# Designing a nanobody against Corynebacterium integration host factor

The target is the actinobacterial-type integration host factor of Corynebacterium.

Target sequence: MALPTLTPGQRKAALDAAHATRTARAQIKRNLKAGTLDPAQVLCSRGDKNIGGITVVQFIAALPRYGRARAKNICTELGIDPGKHLRALGDIQAFRLAHRITPTNKEN

Starting nanobody, numbered sequentially along the chain: QVQLVESGGALVQPGGSLRLSCAASGFISSGSIIRWYRQAPGKEREWVAGMLWRPNAASYEDSVKGRFTISRDDARNTVYLQMNSLKPEDTAVYYCNVVQTGTYWGQGTQVTVSS

Here is the predicted structure of the unmutated complex.
Amino acid sequence: MALPTLTPGQRKAALDAAHATRTARAQIKRNLKAGTLDPAQVLCSRGDKNIGGITVVQFIAALPRYGRARAKNICTELGIDPGKHLRALGDIQAFRLAHRITPTNKEN
Amino acid sequence: QVQLVESGGALVQPGGSLRLSCAASGFISSGSIIRWYRQAPGKEREWVAGMLWRPNAASYEDSVKGRFTISRDDARNTVYLQMNSLKPEDTAVYYCNVVQTGTYWGQGTQVTVSS
């Protein structure tokens, strides 16, 4: 049995939704890079459709002073597949990642 | 913006228990990282326990696992560290740490475990 073909209206709606998702994810990454979006908040909201599809390596690499090579090293250190989507992180993995990327230096 | 005040530190005998409190006087977001650290004289500050929000799962440094429990009371805007089966090596100043947009630390509370 072949899958049903989308109607022109269904196809347009799917393309618009995909574009909106790409745009939202790009903005999330820009805000992470700029330091205006808290990485722990992103991890706590990883069930959101725009956030959850970002991979762990993409998330880390979006942070200030992190590149893709450092992001992969952190994934290896934590035993996390760098291609794993954020939505698939368990609560303990999410904490360990947040803890690893958050400075321990005191600021009062 | 957020001020943290630890309390509950005391002198106790080995095997005793203490409950530390960290009262916050400001908004703590649901996406905050909440951590307890400790520092003994002449040693580097070390991580003890942490949680990301009100999760079912907290994480602990190996030497305190099974003896310490981190928890949070949202109504009181307070974080706790329940410490059981205390040992002399647990002697330290204990610090509460909250990270959200900013990084916040309390002043610390002294725990001394001695015969």

Every structure and binding outcome here is a computational prediction, not a measurement.

## Trial 1: I34T + R35F + P55Y

How does the starting binder take these swaps in CDR1 and CDR2?

Result: Computed binding goes down, with no reliable pose. Binder R35 had hydrogen-bonded to target H99 and the P103 backbone, which phenylalanine's side chain cannot do. That may matter more than the marginal contacts of binder I34 and P55.

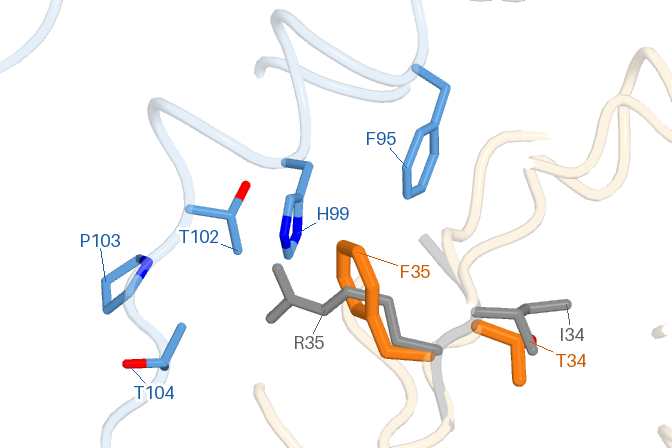
R35F and I34T overlaid on the earlier pose near target F95 and H99, with old side chains gray, new ones orange and target residues blue. Each close-up shows one of several predicted models, with close polar atoms joined by dashes; the discussion ignores those that don't recur across predictions.

## Trial 2: I33L + V99I + Q100E

What do three conservative swaps in CDR1 and CDR3 do?

Result: They are predicted to be damaging, leaving the placement uncertain. Binder I33 and V99 both rested against target T102, while Q100 grazed target D38. Glutamate might repel that aspartate, but no swap is tested alone.

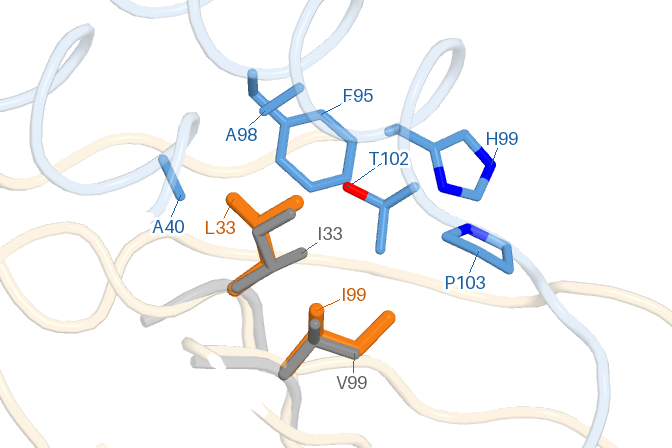
I33L and V99I overlaid on the earlier pose near target A98 and T102.

## Trial 3: G31Q + T103K + Y104N

What follows from these polar replacements in CDR1 and CDR3?

Result: A large predicted loss, without a dependable pose. Binder T103 only brushed the target and Y104 had no lasting contact. Binder G31 lay near target A40, Q41 and C44, where glutamine may lack room.

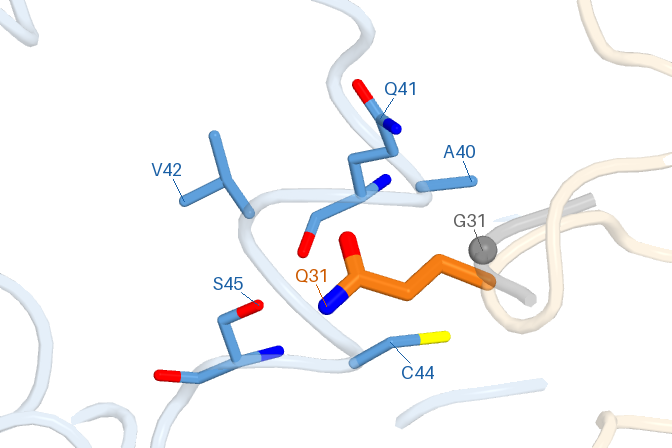
G31Q overlaid on the earlier pose near target A40, Q41 and C44.

## Trial 4: I33T + I34L + P55Y

How do two CDR1 swaps fare alongside a CDR2 tyrosine?

Result: The variant comes out behind in the prediction and has no trustworthy pose. Binder I33 had nestled against target A40, A98 and T102, so a more polar threonine there is one suspect.

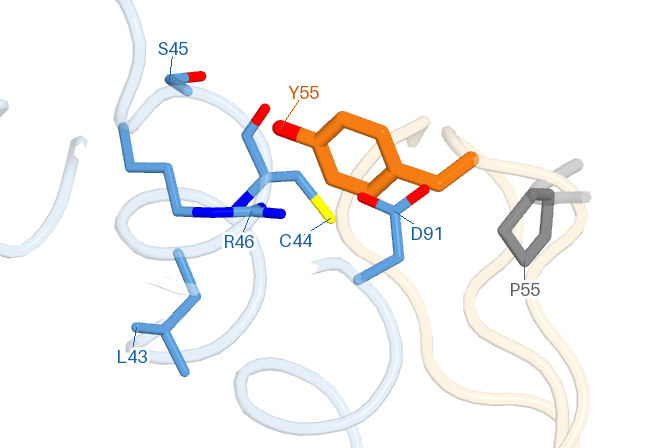
P55Y overlaid on the earlier pose near target R46 and D91.

## Trial 5: L52F

Does an aromatic ring at this CDR2 position change anything?

Result: It is predicted to be tolerated, with no clear gain. Phenylalanine keeps leucine's contacts with target C44, A94 and F95 and reaches A98, but binder W47 loses its contact with F95. The effects may cancel. The starting design remains the running best.

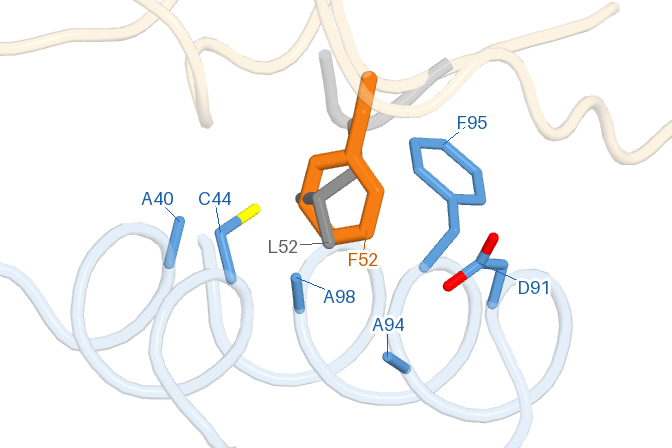
L52F among target C44, A94, F95 and A98.

## Trial 6: R35S + L52M + S59Y

What happens when CDR1 loses an arginine and CDR2 changes twice?

Result: Computed binding drops sharply, and no convincing pose emerges. Serine is probably too short for binder R35's hydrogen bond to target H99. Binder L52 and S59 both lay against target F95, so that packing may suffer too.

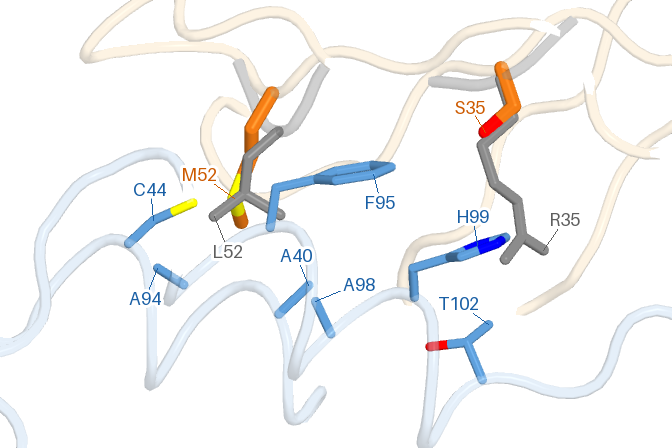
L52M and R35S overlaid on the earlier pose near target F95 and H99.

## Trial 7: I33T

What does this CDR1 threonine do by itself?

Result: It is expected to reduce affinity, and the pose becomes uncertain. This isolates binder position 33: the largely nonpolar patch of target A40, A98 and T102 seems to prefer a larger aliphatic side chain.

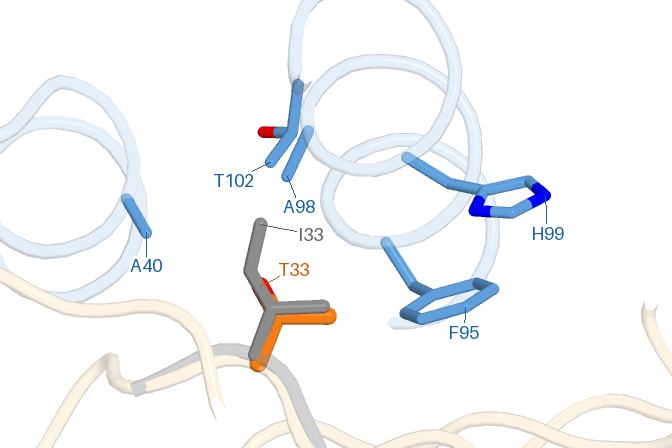
I33T overlaid on the earlier pose near target A40, A98 and T102.

## Trial 8: R35Q + G50Y + N56V

How does glutamine in CDR1 combine with two CDR2 swaps?

Result: The prediction puts it far behind, with no settled placement. Glutamine lacks the reach that may let binder R35 bond to target H99. Tyrosine could also crowd target F95, which binder G50 only skimmed.

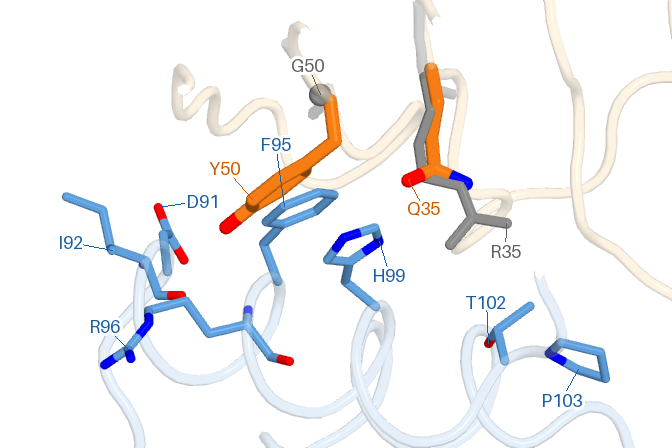
R35Q and G50Y overlaid on the earlier pose near target F95 and H99.

## Trial 9: T103Q

What does a longer polar side chain do here in CDR3?

Result: A large predicted gain makes this the running best. Binder T103 hardly reached target N105. Glutamine hydrogen-bonds to the backbone of target P103 and N105 and lies against T104 and N105. Its length and amide apparently suit this loop, even though binder R35 gives up its bond to target P103.

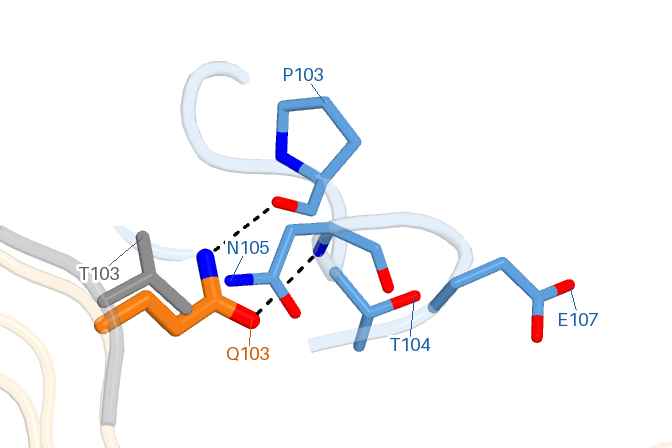
T103Q beside target P103, T104 and N105.

## Trial 10: R54L + Q100N + Q103F

What comes of one CDR2 swap and two in CDR3?

Result: Computed binding goes far down, leaving no reliable pose. Phenylalanine cannot reproduce binder Q103's hydrogen bonds to the target loop. That is the likeliest cause, since binder R54 and Q100 made only glancing contacts.

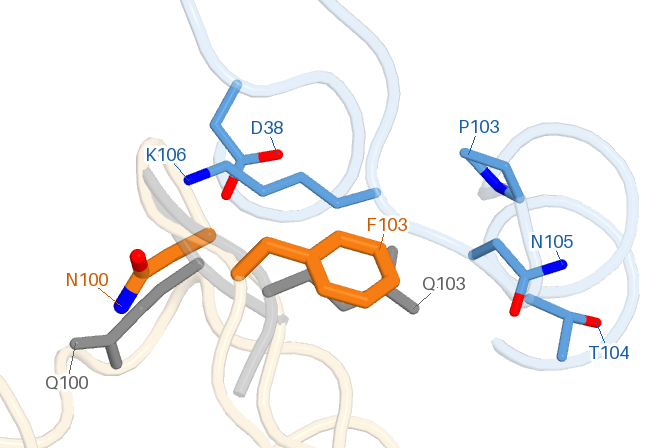
Q103F and Q100N near target D38, P103 and N105.

## Trial 11: L52V + A57Y + Q100K

What if CDR2's bulk is redistributed and CDR3 gains a charge?

Result: The set is predicted to be very damaging, and the binder sits differently. Binder V52 keeps target F95 but loses C44 and A94. Binder Y57 meets target I92, F95 and R96, whereas alanine met D91. Binder K100 merely brushes the target. The added contacts apparently do not compensate for the displacement.

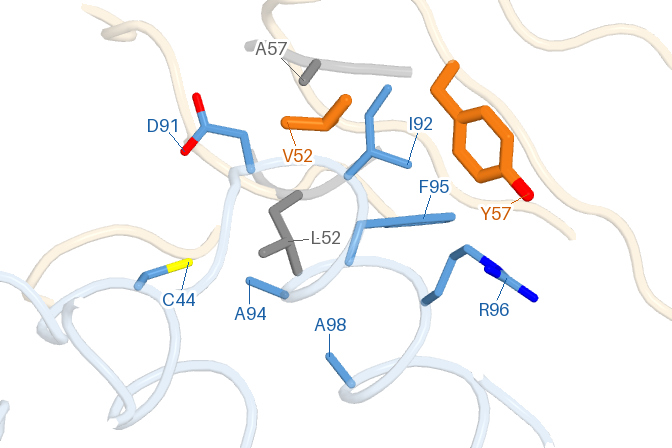
L52V and A57Y near target C44, D91 and F95.

## Trial 12: S30F + I33Y + R35G

How does CDR1 handle two aromatics and a glycine?

Result: It comes out far behind in the prediction, without a credible pose. Glycine removes binder R35's hydrogen bonds, now to target H99 and the T102 backbone. Tyrosine may also overfill binder I33's space beside target F95 and A98.

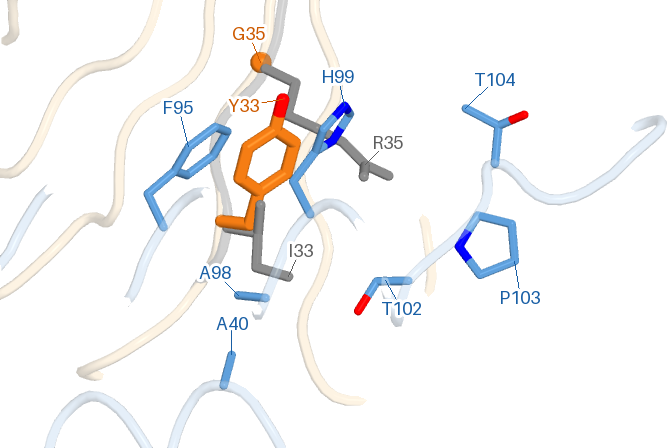
I33Y and R35G overlaid on the earlier pose near target F95, H99 and T102.

## Trial 13: I33L + N56R + A57S

What does a CDR1 leucine do with two polar CDR2 swaps?

Result: The combination is expected to enhance affinity and becomes the running best. Binder L33 keeps target F95, A98 and T102 but releases A40, while binder L52 picks up A40 and A98. Binder S57 touches target D91 as alanine did, and R56 has no stable contact. Repacking may help, though no swap earns the credit alone. I33L also appeared in trial 2, so the accompanying changes seem to matter.

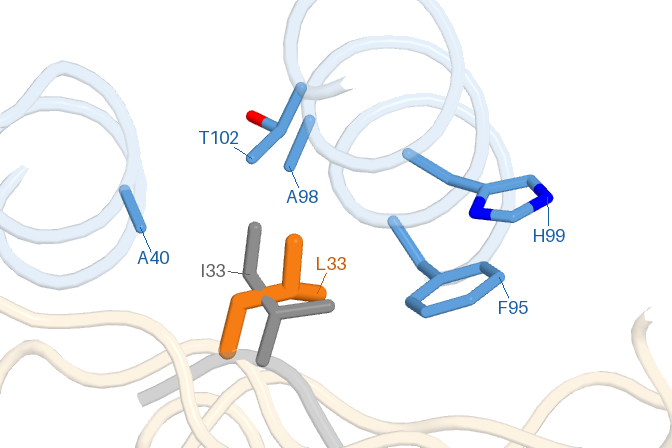
I33L beside target F95, A98 and T102.

## Trial 14: I34L

Does the neighboring CDR1 position distinguish leucine from isoleucine?

Result: Computed binding is about unchanged, and the swap is not kept. Either side chain only grazes target F95, so there is probably little to gain or lose.

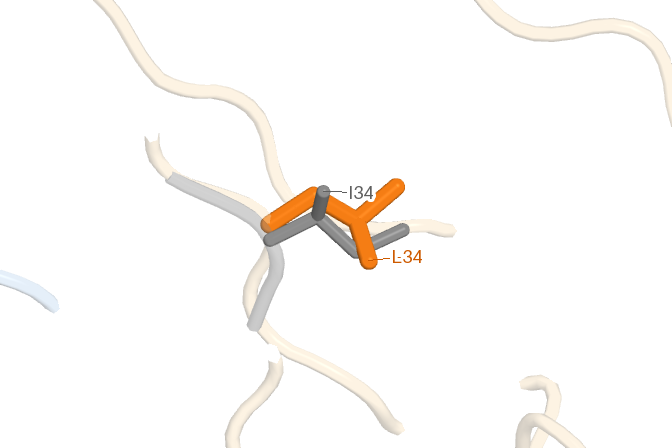
I34L, with no target residue near enough to draw.

## Trial 15: G31N + L33Y + I34L

What do these three CDR1 swaps do together?

Result: They bring a large predicted loss and an unresolved pose. Since I34L was neutral alone, suspicion falls on the others. Asparagine may disturb binder G31's backbone hydrogen bond with target Q41, and tyrosine may crowd target F95 and A98.

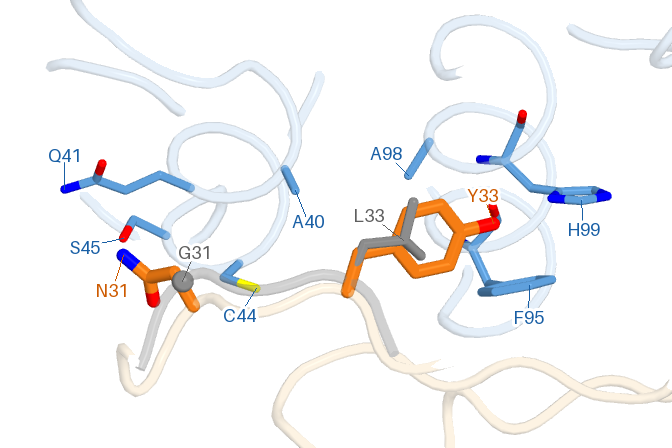
L33Y and G31N overlaid on the earlier pose near target Q41, F95 and A98.

## Trial 16: G31A + G50D + S57M

What happens when three small binder residues grow?

Result: Computed binding goes down steeply as the pose shifts. Binder A31 lacks glycine's backbone bond to target Q41, D50 presses a charge against nonpolar target F95, and M57 trades target D91 for I92 and F95. Small residues may be what lets these loops sit close.

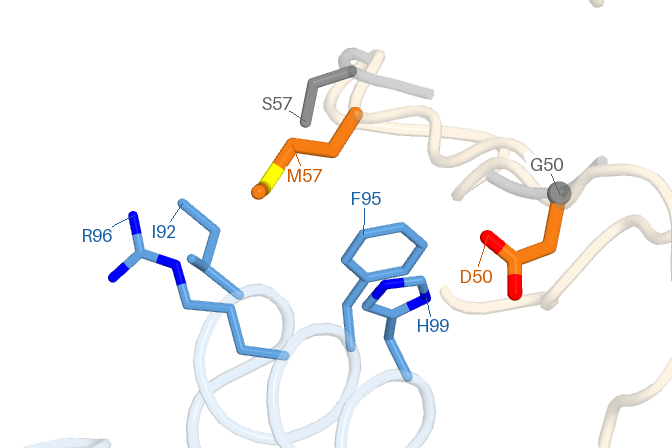
S57M and G50D near target I92 and F95, with the old binder overlaid on the new pose.

## Trial 17: S29L + P55S + T101G

How does one swap in each CDR fare?

Result: The trio is predicted to be advantageous and becomes the running best. Binder G101 forms a backbone hydrogen bond to target D38, which threonine lacked. Binder S55 stays against target D91, and R56's backbone now bonds to D91 too. Binder R35 gains packing on target F95, and L52 exchanges target A40 and A98 for L43. Binder L29 makes no lasting contact. Freer backbones may allow the new bonds, though the swaps are not separated.

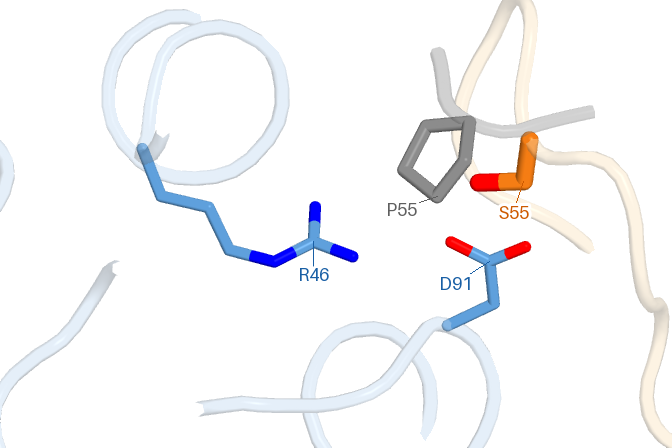
P55S near target R46 and D91.

## Trial 18: I28T

Does a polar residue matter at this CDR1 position?

Result: It is predicted to be tolerated but offers no clear benefit and is not kept. Neither residue holds a contact with the target.

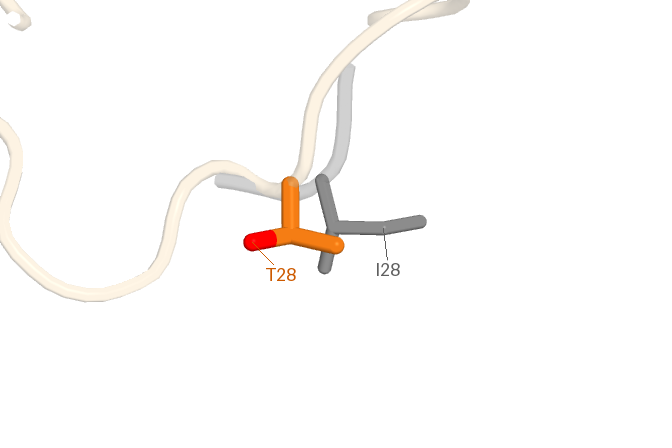
I28T, with no target residue near enough to draw.

## The design with S29L + I33L + P55S + N56R + A57S + T101G + T103Q

The overall best comes from trial 17. It is far ahead of the start in predicted binding, with a confidently modelled interface.

Final sequence: QVQLVESGGALVQPGGSLRLSCAASGFILSGSLIRWYRQAPGKEREWVAGMLWRSRSASYEDSVKGRFTISRDDARNTVYLQMNSLKPEDTAVYYCNVVQGGQYWGQGTQVTVSS

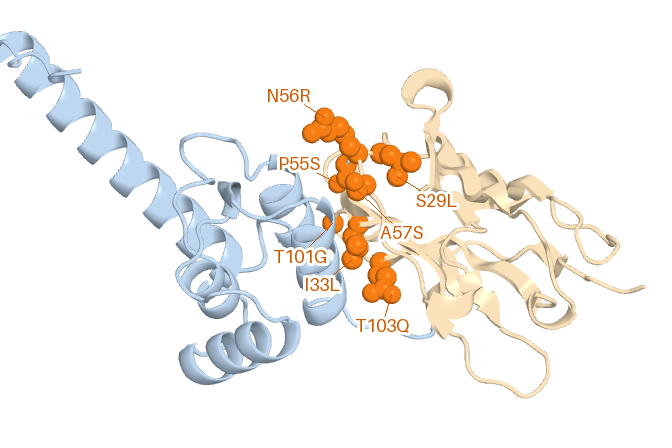
The whole final complex, target pale blue and binder pale orange, with side chains that differ from the start as orange spheres.

## What this target wants

The predictions favor nonpolar packing on the target's helical surface around F95 and A98. Binder position 33 suits leucine or isoleucine, position 52 suits leucine or phenylalanine, and framework W47 covers target F95 and H99.

Hydrogen bonds surround that core. Binder R35 reaches target H99 and the T102 backbone, and every variant replacing it falls behind, though always with other swaps. Binder Q103, the clearest single predicted gain, bonds to the backbone of target P103 and N105. Binder V99, Y37 and W105 support the same loop.

Target D38 and D91 are met by binder backbone, at positions 101 and 56–57 respectively. The predictions favor glycine at binder 101 and small residues at 55 and 57.

They disfavor threonine at binder 33. Less certainly, because these swaps came in groups, they argue against tyrosine at 33, replacing G31 or G50, bulk at 55 or 57, valine at 52 and phenylalanine at 103.